# Replacements in a minibinder against a bacterial molybdenum cofactor carrier

The starting design is a helical minibinder of 91 residues, modelled against a molybdenum cofactor carrier from bacteria. All structures and binding effects described here are computed, not measured.

Target: MPTIERIRSGGQTGADRGALDAARDAGIPITGWCPRGGWAEDAPDPPGVRAAYPELTETDTDDPADRTIRNVRDADATLIVVPAEAWHSPGTDLTRQAALRLGRPVLTLADDDLAPVTAWLETVGCRELNVAGPRESQAPGIHARTREVVRRLLRE

Starting design: QRIPRAVRYSIVFQDPDGPLDPSFYERFEEKAPKDFLEEHDRLIEQLRRGEISYRELRRRFFSRLPRVVEEHIKDDPELYERLKRILEVMQ

The two are predicted to dock like this:
């Protein structure tokens, strides 16, 4: 069974950041595409999110869509963490659409039951996982939730 | 160990407009032809074993899905419309 070897995200607040923090806590390498200047809602000025997460690579644009698509493309699979069933936003919709068009596995987690996620990761053979979801401002508490989800997934 | 239904179908049913209703997979399985479902189960196991790629599994599933939808799903309009939307985005 493959083990997750690397966590990828766009570095934004919320789900993105929670995943990076969980990986760092576990000593697992991180990577990802972030916007030009490392922009995130809590780090608007260059080097932005790269000050604390220098592993991330900037795209040539400010457009979050570009780095979202690249992160889906460059991972083995994408996990989207959301606060509730049927929750969605333009950003999470873009992530699902990119995965469908690029032919990449994607799964949305809306509850605390990780057994299906673990079975999914094993079934697709995921070594590098992209993690996506809302900004912290869109869904307060999603950073902590995603950090805990990824911590549990990495625990083996 | 048996791969759960939710995993077997979330691998292929990626709704661009949000997560699928938990009953979606059950309703699909009730209507789809048995040989289609058995083929998918075999391909999922092959994927887990590294014997085929995700791309190949997806290709095989979606090559048959349009006919399955038109021949077996039309009497469930909600399921039909969701599957048509998924097929549209793939293009």
């Amino acid at each position: 069974m493959p083990t997750i070897e690397r966590i990828r995200s766009g570095g934004q607040t919320g789900a993105d950041r929670g995943a990076l923090d969980a990986a760092r806590d576990a000593g697992i390498p991180i990577t990802g595409w972030c916007p030009r200047g490392g922009w995130a809602e809590d780090a608007p000025d260059p080097p932005g999110v790269r000050a604390a997460y220098p592993e991330l690579t900037e795209t040539d644009t400010d457009d979050p869509a570009d780095r979202t698509i690249r992160n889906v493309r460059d991972a083995d699979a994408t996990l989207i963490v959301v606060p509730a069933e049927a929750w969605h936003s333009p950003g999470t919709d873009l992530t699902r659409q990119a995965a469908l068009r690029l032919g990449r596995p994607v799964l949305t987690l809306a509850d605390d039951d990780l057994a299906p996620v673990t079975a999914w990761l094993e079934t697709v053979g995921c070594r590098e996982l992209n993690v996506a979801g809302p900004r912290e401002s869109q869904a307060p508490g999603i950073h902590a939730r995603t950090r805990e989800v990824v911590r549990r997934l990495l625990r083996e | 160990q048996r791969i759960p239904r939710a995993v077997r179908y979330s691998i292929v049913f990626q709704d661009p407009d949000g997560p699928l209703d938990p009953s979606f997979y059950e309703r699909f399985e009730e209507k789809a032809p048995k040989d289609f479902l058995e083929e998918h189960d075999r391909l999922i196991e092959q994927l887990r074993r590294g014997e085929i790629s995700y791309r190949e599994l997806r290709r095989r599933f979606f090559s048959r899905l349009p006919r399955v939808v038109e021949e077996h799903i039309k009497d469930d309009p909600e399921l039909y419309e969701r599957l048509k939307r998924i097929l549209e985005v793939m293009q």

In binder helix 1, V7 rests on target P116, A119 and W120, and I11 on W120, T123 and V124. L47 and R48 of helix 3 also meet target T123. In the loop after helix 1, Q14 hydrogen-bonds to the backbone of target R104, while P16 and P19 lie against target Q97, R96 and T108. Helix 4 sets Y54 on the target's G103–P105 loop, and R58 joins V89 and M90 of helix 5 around target L100.

## 1. I44E

Which tag fits the I44E mutant: better, worse or tie?

Prediction: Far worse. Binder I44, in helix 3, only grazes target T123, yet with glutamate there the model cannot place the binder reliably. So small a contact hardly explains this. The isoleucine may support the binder's own hydrophobic packing, where a charge would be costly. The starting design remains the running best.

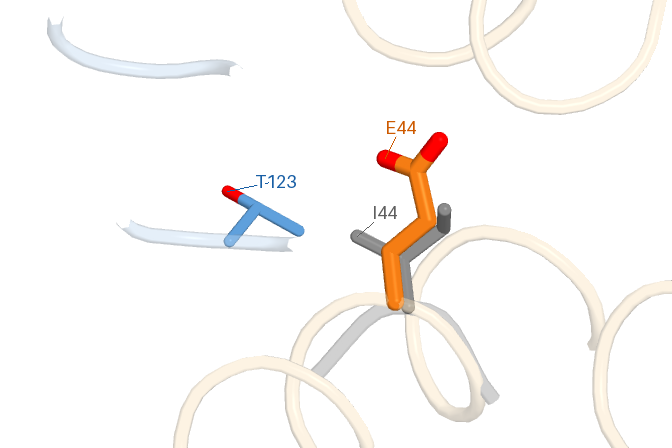
Binder I44E beside target T123, with the old side chain gray, the new one orange and target residues blue. In every panel, a dashed line is a polar contact in that particular model; the description keeps to bonds found in a majority of the models.

## 2. D17Y and R58H

How do D17Y and R58H affect complex formation with the target?

Prediction: Complex formation is favoured. Binder loop residue 17 skims target H88 and D93 as either aspartate or tyrosine. In helix 4, H58 keeps the arginine's hydrogen bond to the backbone of target L100 and its contact with G103, but no longer packs against L100. Target V124 changes partners, from binder I11 to L47.

Removing a negative charge near target D93 may help, as may removing a positive one near target R104, but neither replacement is tested alone. Both are carried forward.

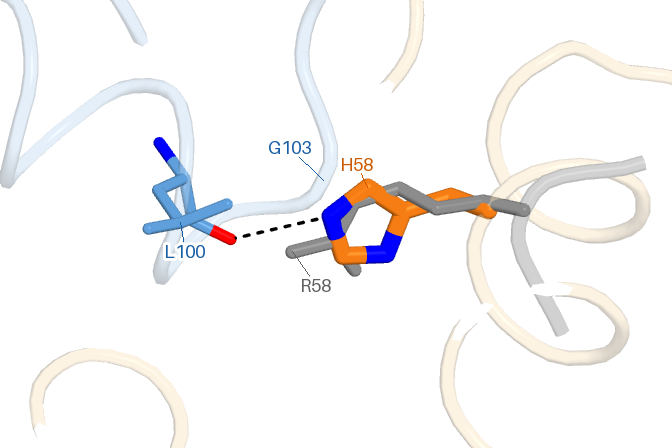
Binder R58H with target L100 and G103.

## 3. F13G and L20I

What effect do F13G and L20I have on binding?

Prediction: Favourable, with binding expected to improve. Binder position 13, in helix 1, has no lasting target contact before or after. Loop residue L20 has none either, but I20 lies against target E85 and T108 and forms a hydrogen bond with E85, backbone to backbone. Binder P16 gains a backbone hydrogen bond to target Q97, Y17 settles on Q97, and P4 reaches target A119, while Q14 leaves target V106.

The β-branched isoleucine may favour an extended backbone suited to this pairing, or glycine may let the loop rearrange. Both replacements join the running best.

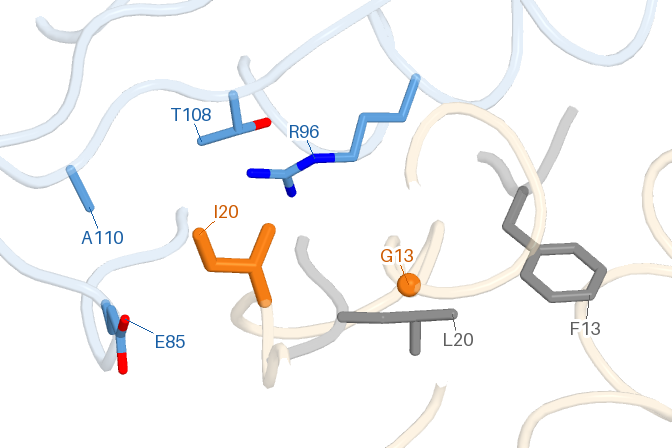
Binder L20I and F13G with target E85, R96, T108 and A110, the old binder overlaid on the new pose.

## 4. G18A and F62V

Would G18A and F62V tighten or loosen the grip on the target?

Prediction: Loosen it. The backbone of binder loop residue G18 hydrogen-bonds to target R96, whereas A18 bonds to H88 instead. In helix 4, F62 leans on target L100, which the shorter valine does not steadily reach. Binder Y9 picks up target L107, but H58 loses its bond to L100 and P4 its contact with A119.

The loop may need glycine's freedom, or L100 the cover of a large ring. Neither replacement is kept.

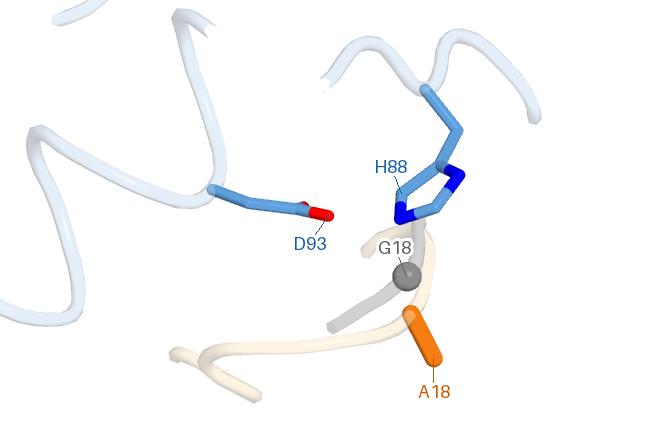
Binder G18A with target H88 and D93.

## 5. M90A

Should we expect M90A to leave binding intact, or change it?

Prediction: Change it, for the better. Binder M90, in helix 5, packs against target L100, while alanine only brushes it. Elsewhere, binder Q14 now lies against target R96 and V106. Since this replacement comes alone, the gain is its own. Perhaps the long methionine crowds the interface and trimming it lets the binder settle. This mutant becomes the running best.

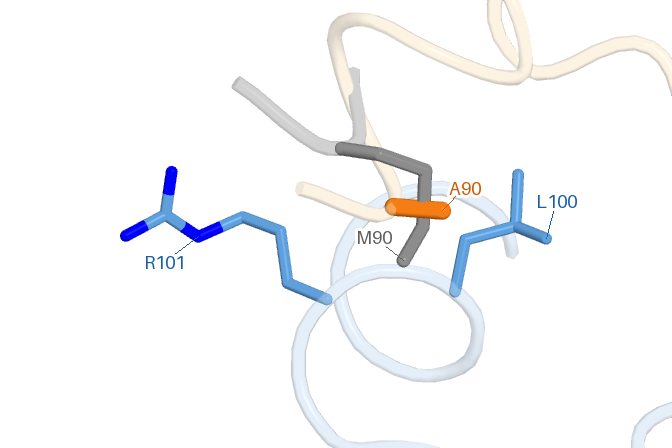
Binder M90A with target L100 and R101.

## 6. I3L

Is the I3L mutant worse at binding than the running best?

Prediction: Yes, far worse. Neither side chain at binder position 3, in the N-terminal loop, holds a steady contact with the target. Even so, the binder shifts, and its P4, A6 and V7 come away from target A119, P116 and T123, respectively. Isoleucine's shape may help position the start of helix 1, though the contacts do not show how. I3 stays.

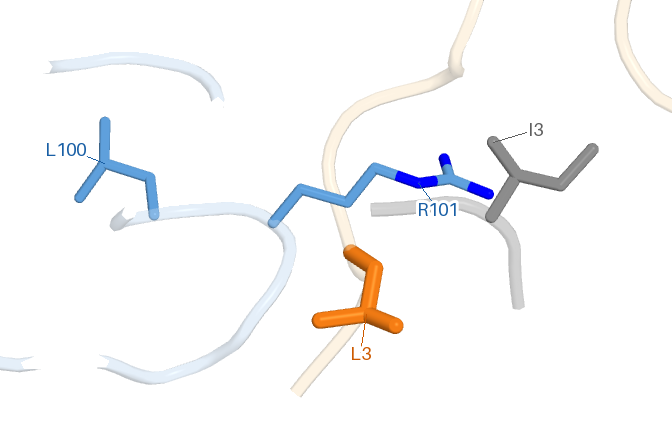
Binder I3L with target L100 and R101, the old binder overlaid on the new pose.

## 7. P4I and Y54F

Is the mutant with P4I and Y54F better, worse or tied?

Prediction: Worse. Binder P4, just ahead of helix 1, sits on target A119, and isoleucine gives up that contact. In helix 4, F54 covers target G103, R104 and P105 as the tyrosine does. A new salt bridge from binder R2 to target D113 and packing of binder R48 on target T123 do not compensate. Losing the rigid proline could be the cost, but so could losing the tyrosine hydroxyl. The running best is unchanged.

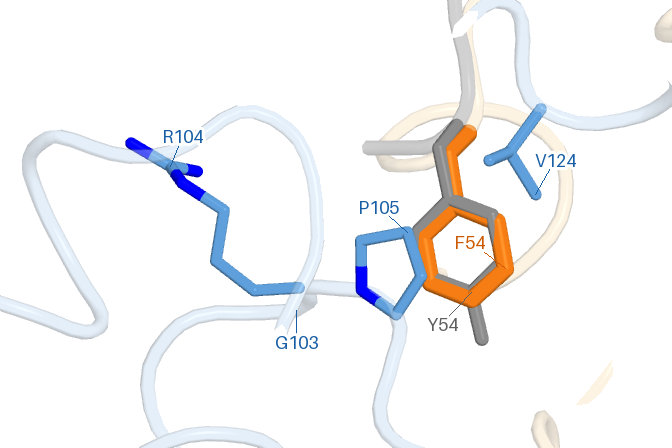
Binder Y54F with target G103, R104, P105 and V124.

## 8. A6T and P22E

What do A6T and P22E do to complex formation?

Prediction: It is strongly disfavoured. In helix 1, binder A6 nestles against target L107 and P116, while threonine retains only a glancing touch on L107. In helix 2, P22 rests on target E85, and glutamate does not stay in contact. Binder P4 and S10 leave target A119 and W120, and G18 loses its bond to target R96, although R48 packs on T123.

Threonine may be too bulky for its niche, and E22 may be repelled by E85. Both are dropped.

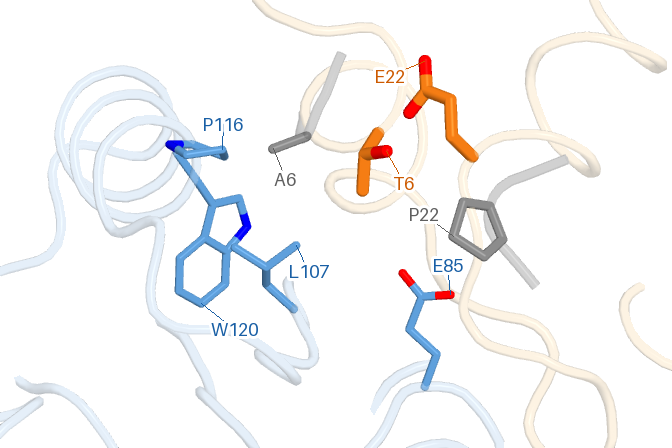
Binder A6T and P22E with target E85, L107, P116 and W120.

## 9. I44V and R48E

How would you characterise the effect of I44V and R48E on binding?

Prediction: Very unfavourable. Both binder residues belong to helix 3 and make only marginal contact with target T123, and the mutant has no dependable pose. Valine shortens a hydrophobic side chain, while glutamate reverses a charge. Together with I44E, this hints that position 44 needs isoleucine's full bulk, but R48E could equally be responsible. Neither is retained.

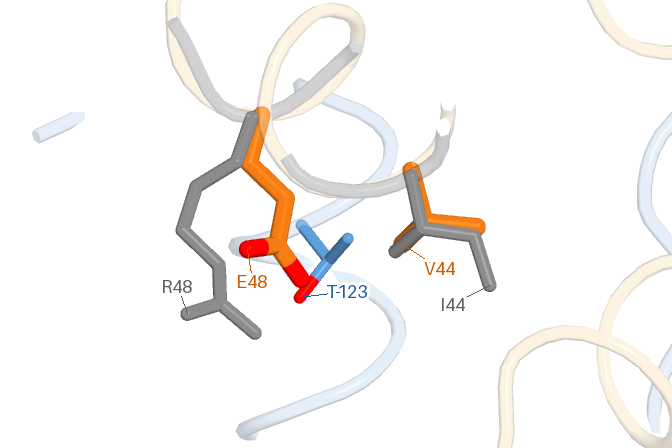
Binder R48E and I44V near target T123, the mutant overlaid on the earlier pose.

## 10. G18P and H58I

Do G18P and H58I make the grip tighter or looser?

Prediction: Much looser. In the running best, the backbone of binder G18 hydrogen-bonds to target D93 and R96, while H58 bonds to the L100 backbone and packs on L100 and G103. The mutant's placement is too uncertain to assign contacts.

Proline restricts the loop and lacks a backbone NH, and isoleucine's side chain cannot hydrogen-bond as arginine's and histidine's can. Either change could be damaging, and both are discarded.

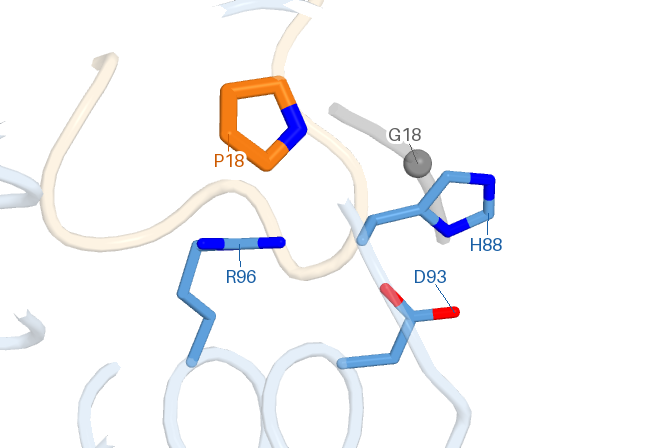
Binder G18P with target H88, D93 and R96, the mutant overlaid on the earlier pose.

## 11. P19H and Y54F

Will P19H and Y54F preserve binding, or alter it?

Prediction: Alter it, for the worse. Binder P19 touches target A86 and H88, but histidine keeps only A86. Its loop neighbours let go too: Y17 of target Q97, G18 of R96 and I20 of E85. F54 again matches the tyrosine's contacts.

This suggests that proline holds the loop in shape. However, both mutants carrying Y54F fare worse, so that replacement cannot be called harmless. The running best stands.

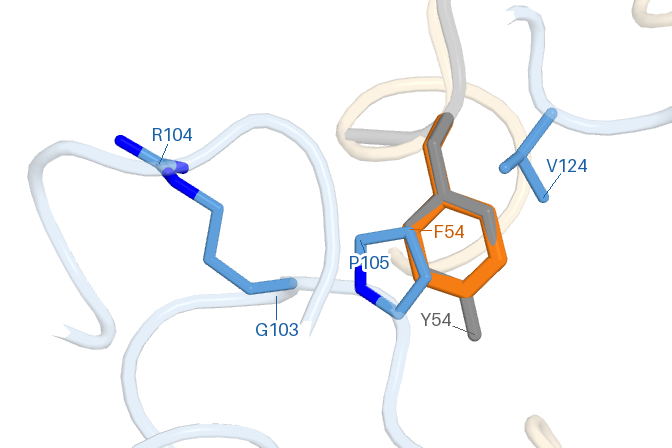
Binder Y54F beside target G103, R104, P105 and V124.

## 12. S10R and Y17F

Does the mutant with S10R and Y17F bind less well than the running best?

Prediction: Yes, it is worse. In helix 1, binder S10 fits against target W120, whereas arginine lies on L107 instead. Loop residue 17 stays on target Q97 without its hydroxyl. Binder R48 packs on target T123, but A6 leaves P116 and Q14 leaves R96. The long arginine may disturb the seating of helix 1, though Y17F may contribute. Neither goes forward.

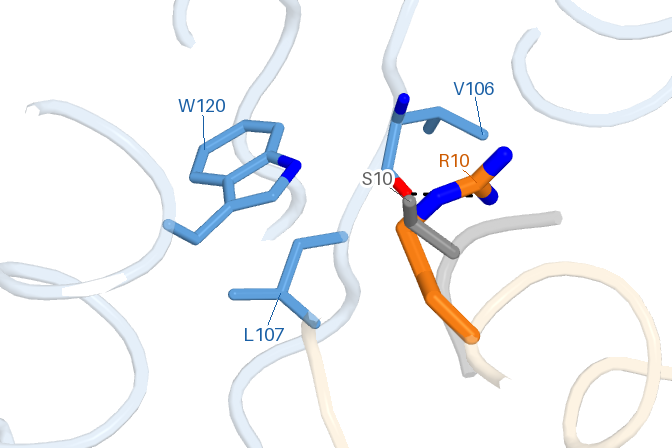
Binder S10R with target V106, L107 and W120.

## 13. A6M and V89T

Better, worse or tie: which describes A6M with V89T?

Prediction: Far worse. Binder A6 sits against target L107 and P116, and V89, in helix 5, against target Q97, L100 and R101. With both replaced, no reliable complex emerges. Methionine, like threonine before it, may overfill position 6, while T89 introduces a hydroxyl beside hydrophobic L100. The two effects cannot be separated, and the running best remains.

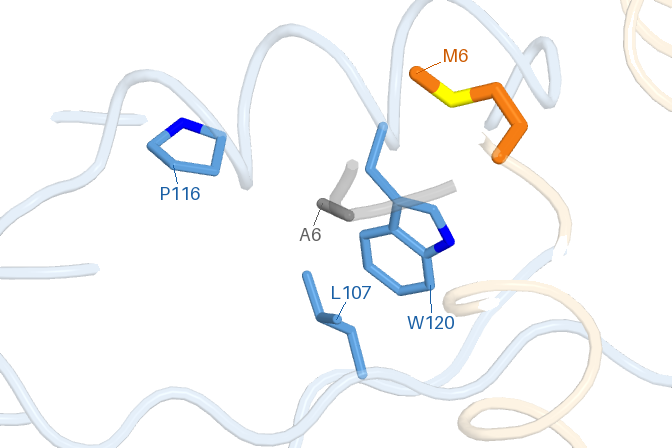
Binder A6M with target L107, P116 and W120, the mutant overlaid on the earlier pose.

## 14. V12T

How does V12T bear on complex formation?

Prediction: It is heavily disfavoured. Binder V12, in helix 1, has no persistent target contact, yet the mutant cannot be placed with confidence. Interface contacts offer no explanation. Threonine is about the size of valine but polar, so it may unsettle the binder's own packing. V12 is retained.

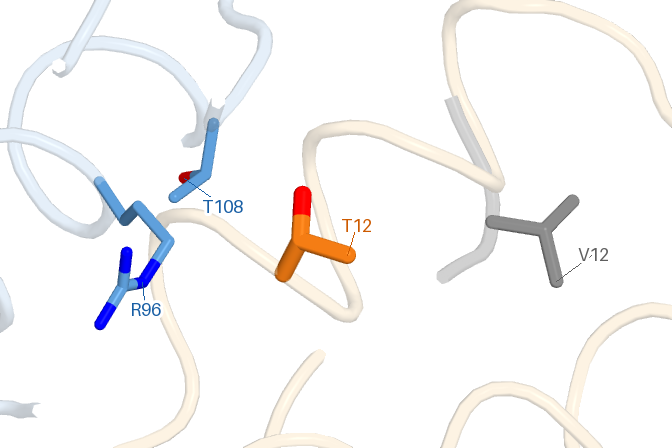
Binder V12T with target R96 and T108, the mutant overlaid on the earlier pose.

## 15. V7Y and R48L

What is the effect of V7Y and R48L on binding to the target?

Prediction: Highly unfavourable. Binder V7, in helix 1, packs on target W120 and T123, while R48, in helix 3, just reaches T123. The mutant's pose is unresolved. Tyrosine may be too large for the space beside W120, but this second mutant lacking R48 also leaves open a role for the arginine. Both replacements are set aside.

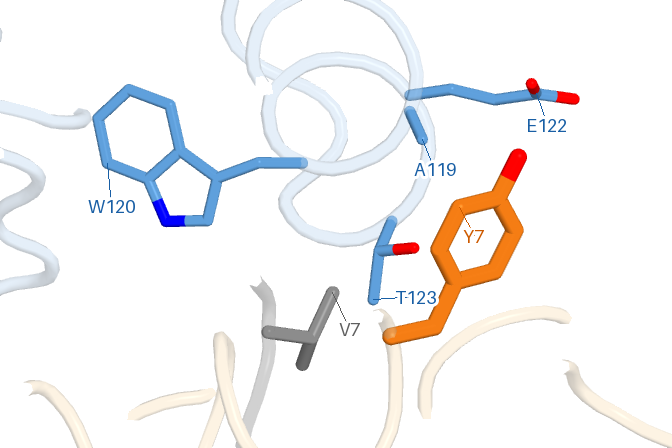
Binder V7Y with target A119, W120, E122 and T123.

## The final design and what the target favours

The best design is mutant 5, carrying F13G, D17Y, L20I, R58H and M90A. It is predicted to bind far better than the starting design, with a confidently modelled interface.

Final design: QRIPRAVRYSIVGQDPYGPIDPSFYERFEEKAPKDFLEEHDRLIEQLRRGEISYRELHRRFFSRLPRVVEEHIKDDPELYERLKRILEVAQ

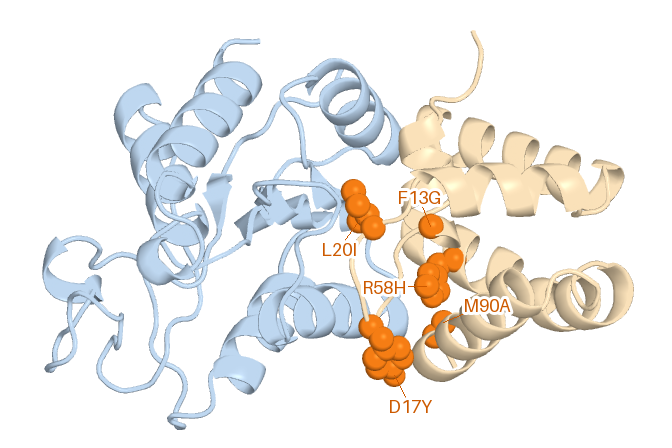
The whole final complex, with the target pale blue, the binder pale orange and side chains that differ from the start as orange spheres.

Against target L107 and the P116–V124 helix, the predictions favour compact side chains at binder P4, A6, V7 and S10, with hydrophobic L47 on target T123 and V124. Mutants that enlarge positions 6, 7 or 10 all fare worse, though each carries a second replacement.

In the binder loop, they favour polar Q14 bonding to target T108, and backbone hydrogen bonds from D15, P16 and G18 to target D93, R96 and Q97. Glycine at 18 and proline at 19 appear to maintain that arrangement, with Y17 on target Q97, and I20 and P22 on target E85.

Around target L100 and the G103–P105 loop, the favoured binder offers aromatic Y54, hydrogen-bonding H58, hydrophobic F62, I86 and V89, and a small residue at 90.

The predictions argue against polar replacements at binder V12 and I44, and against even leucine at I3, although these positions have little or no contact with the target. With less certainty, they also discourage an acidic residue facing target E85 and the removal of binder R48.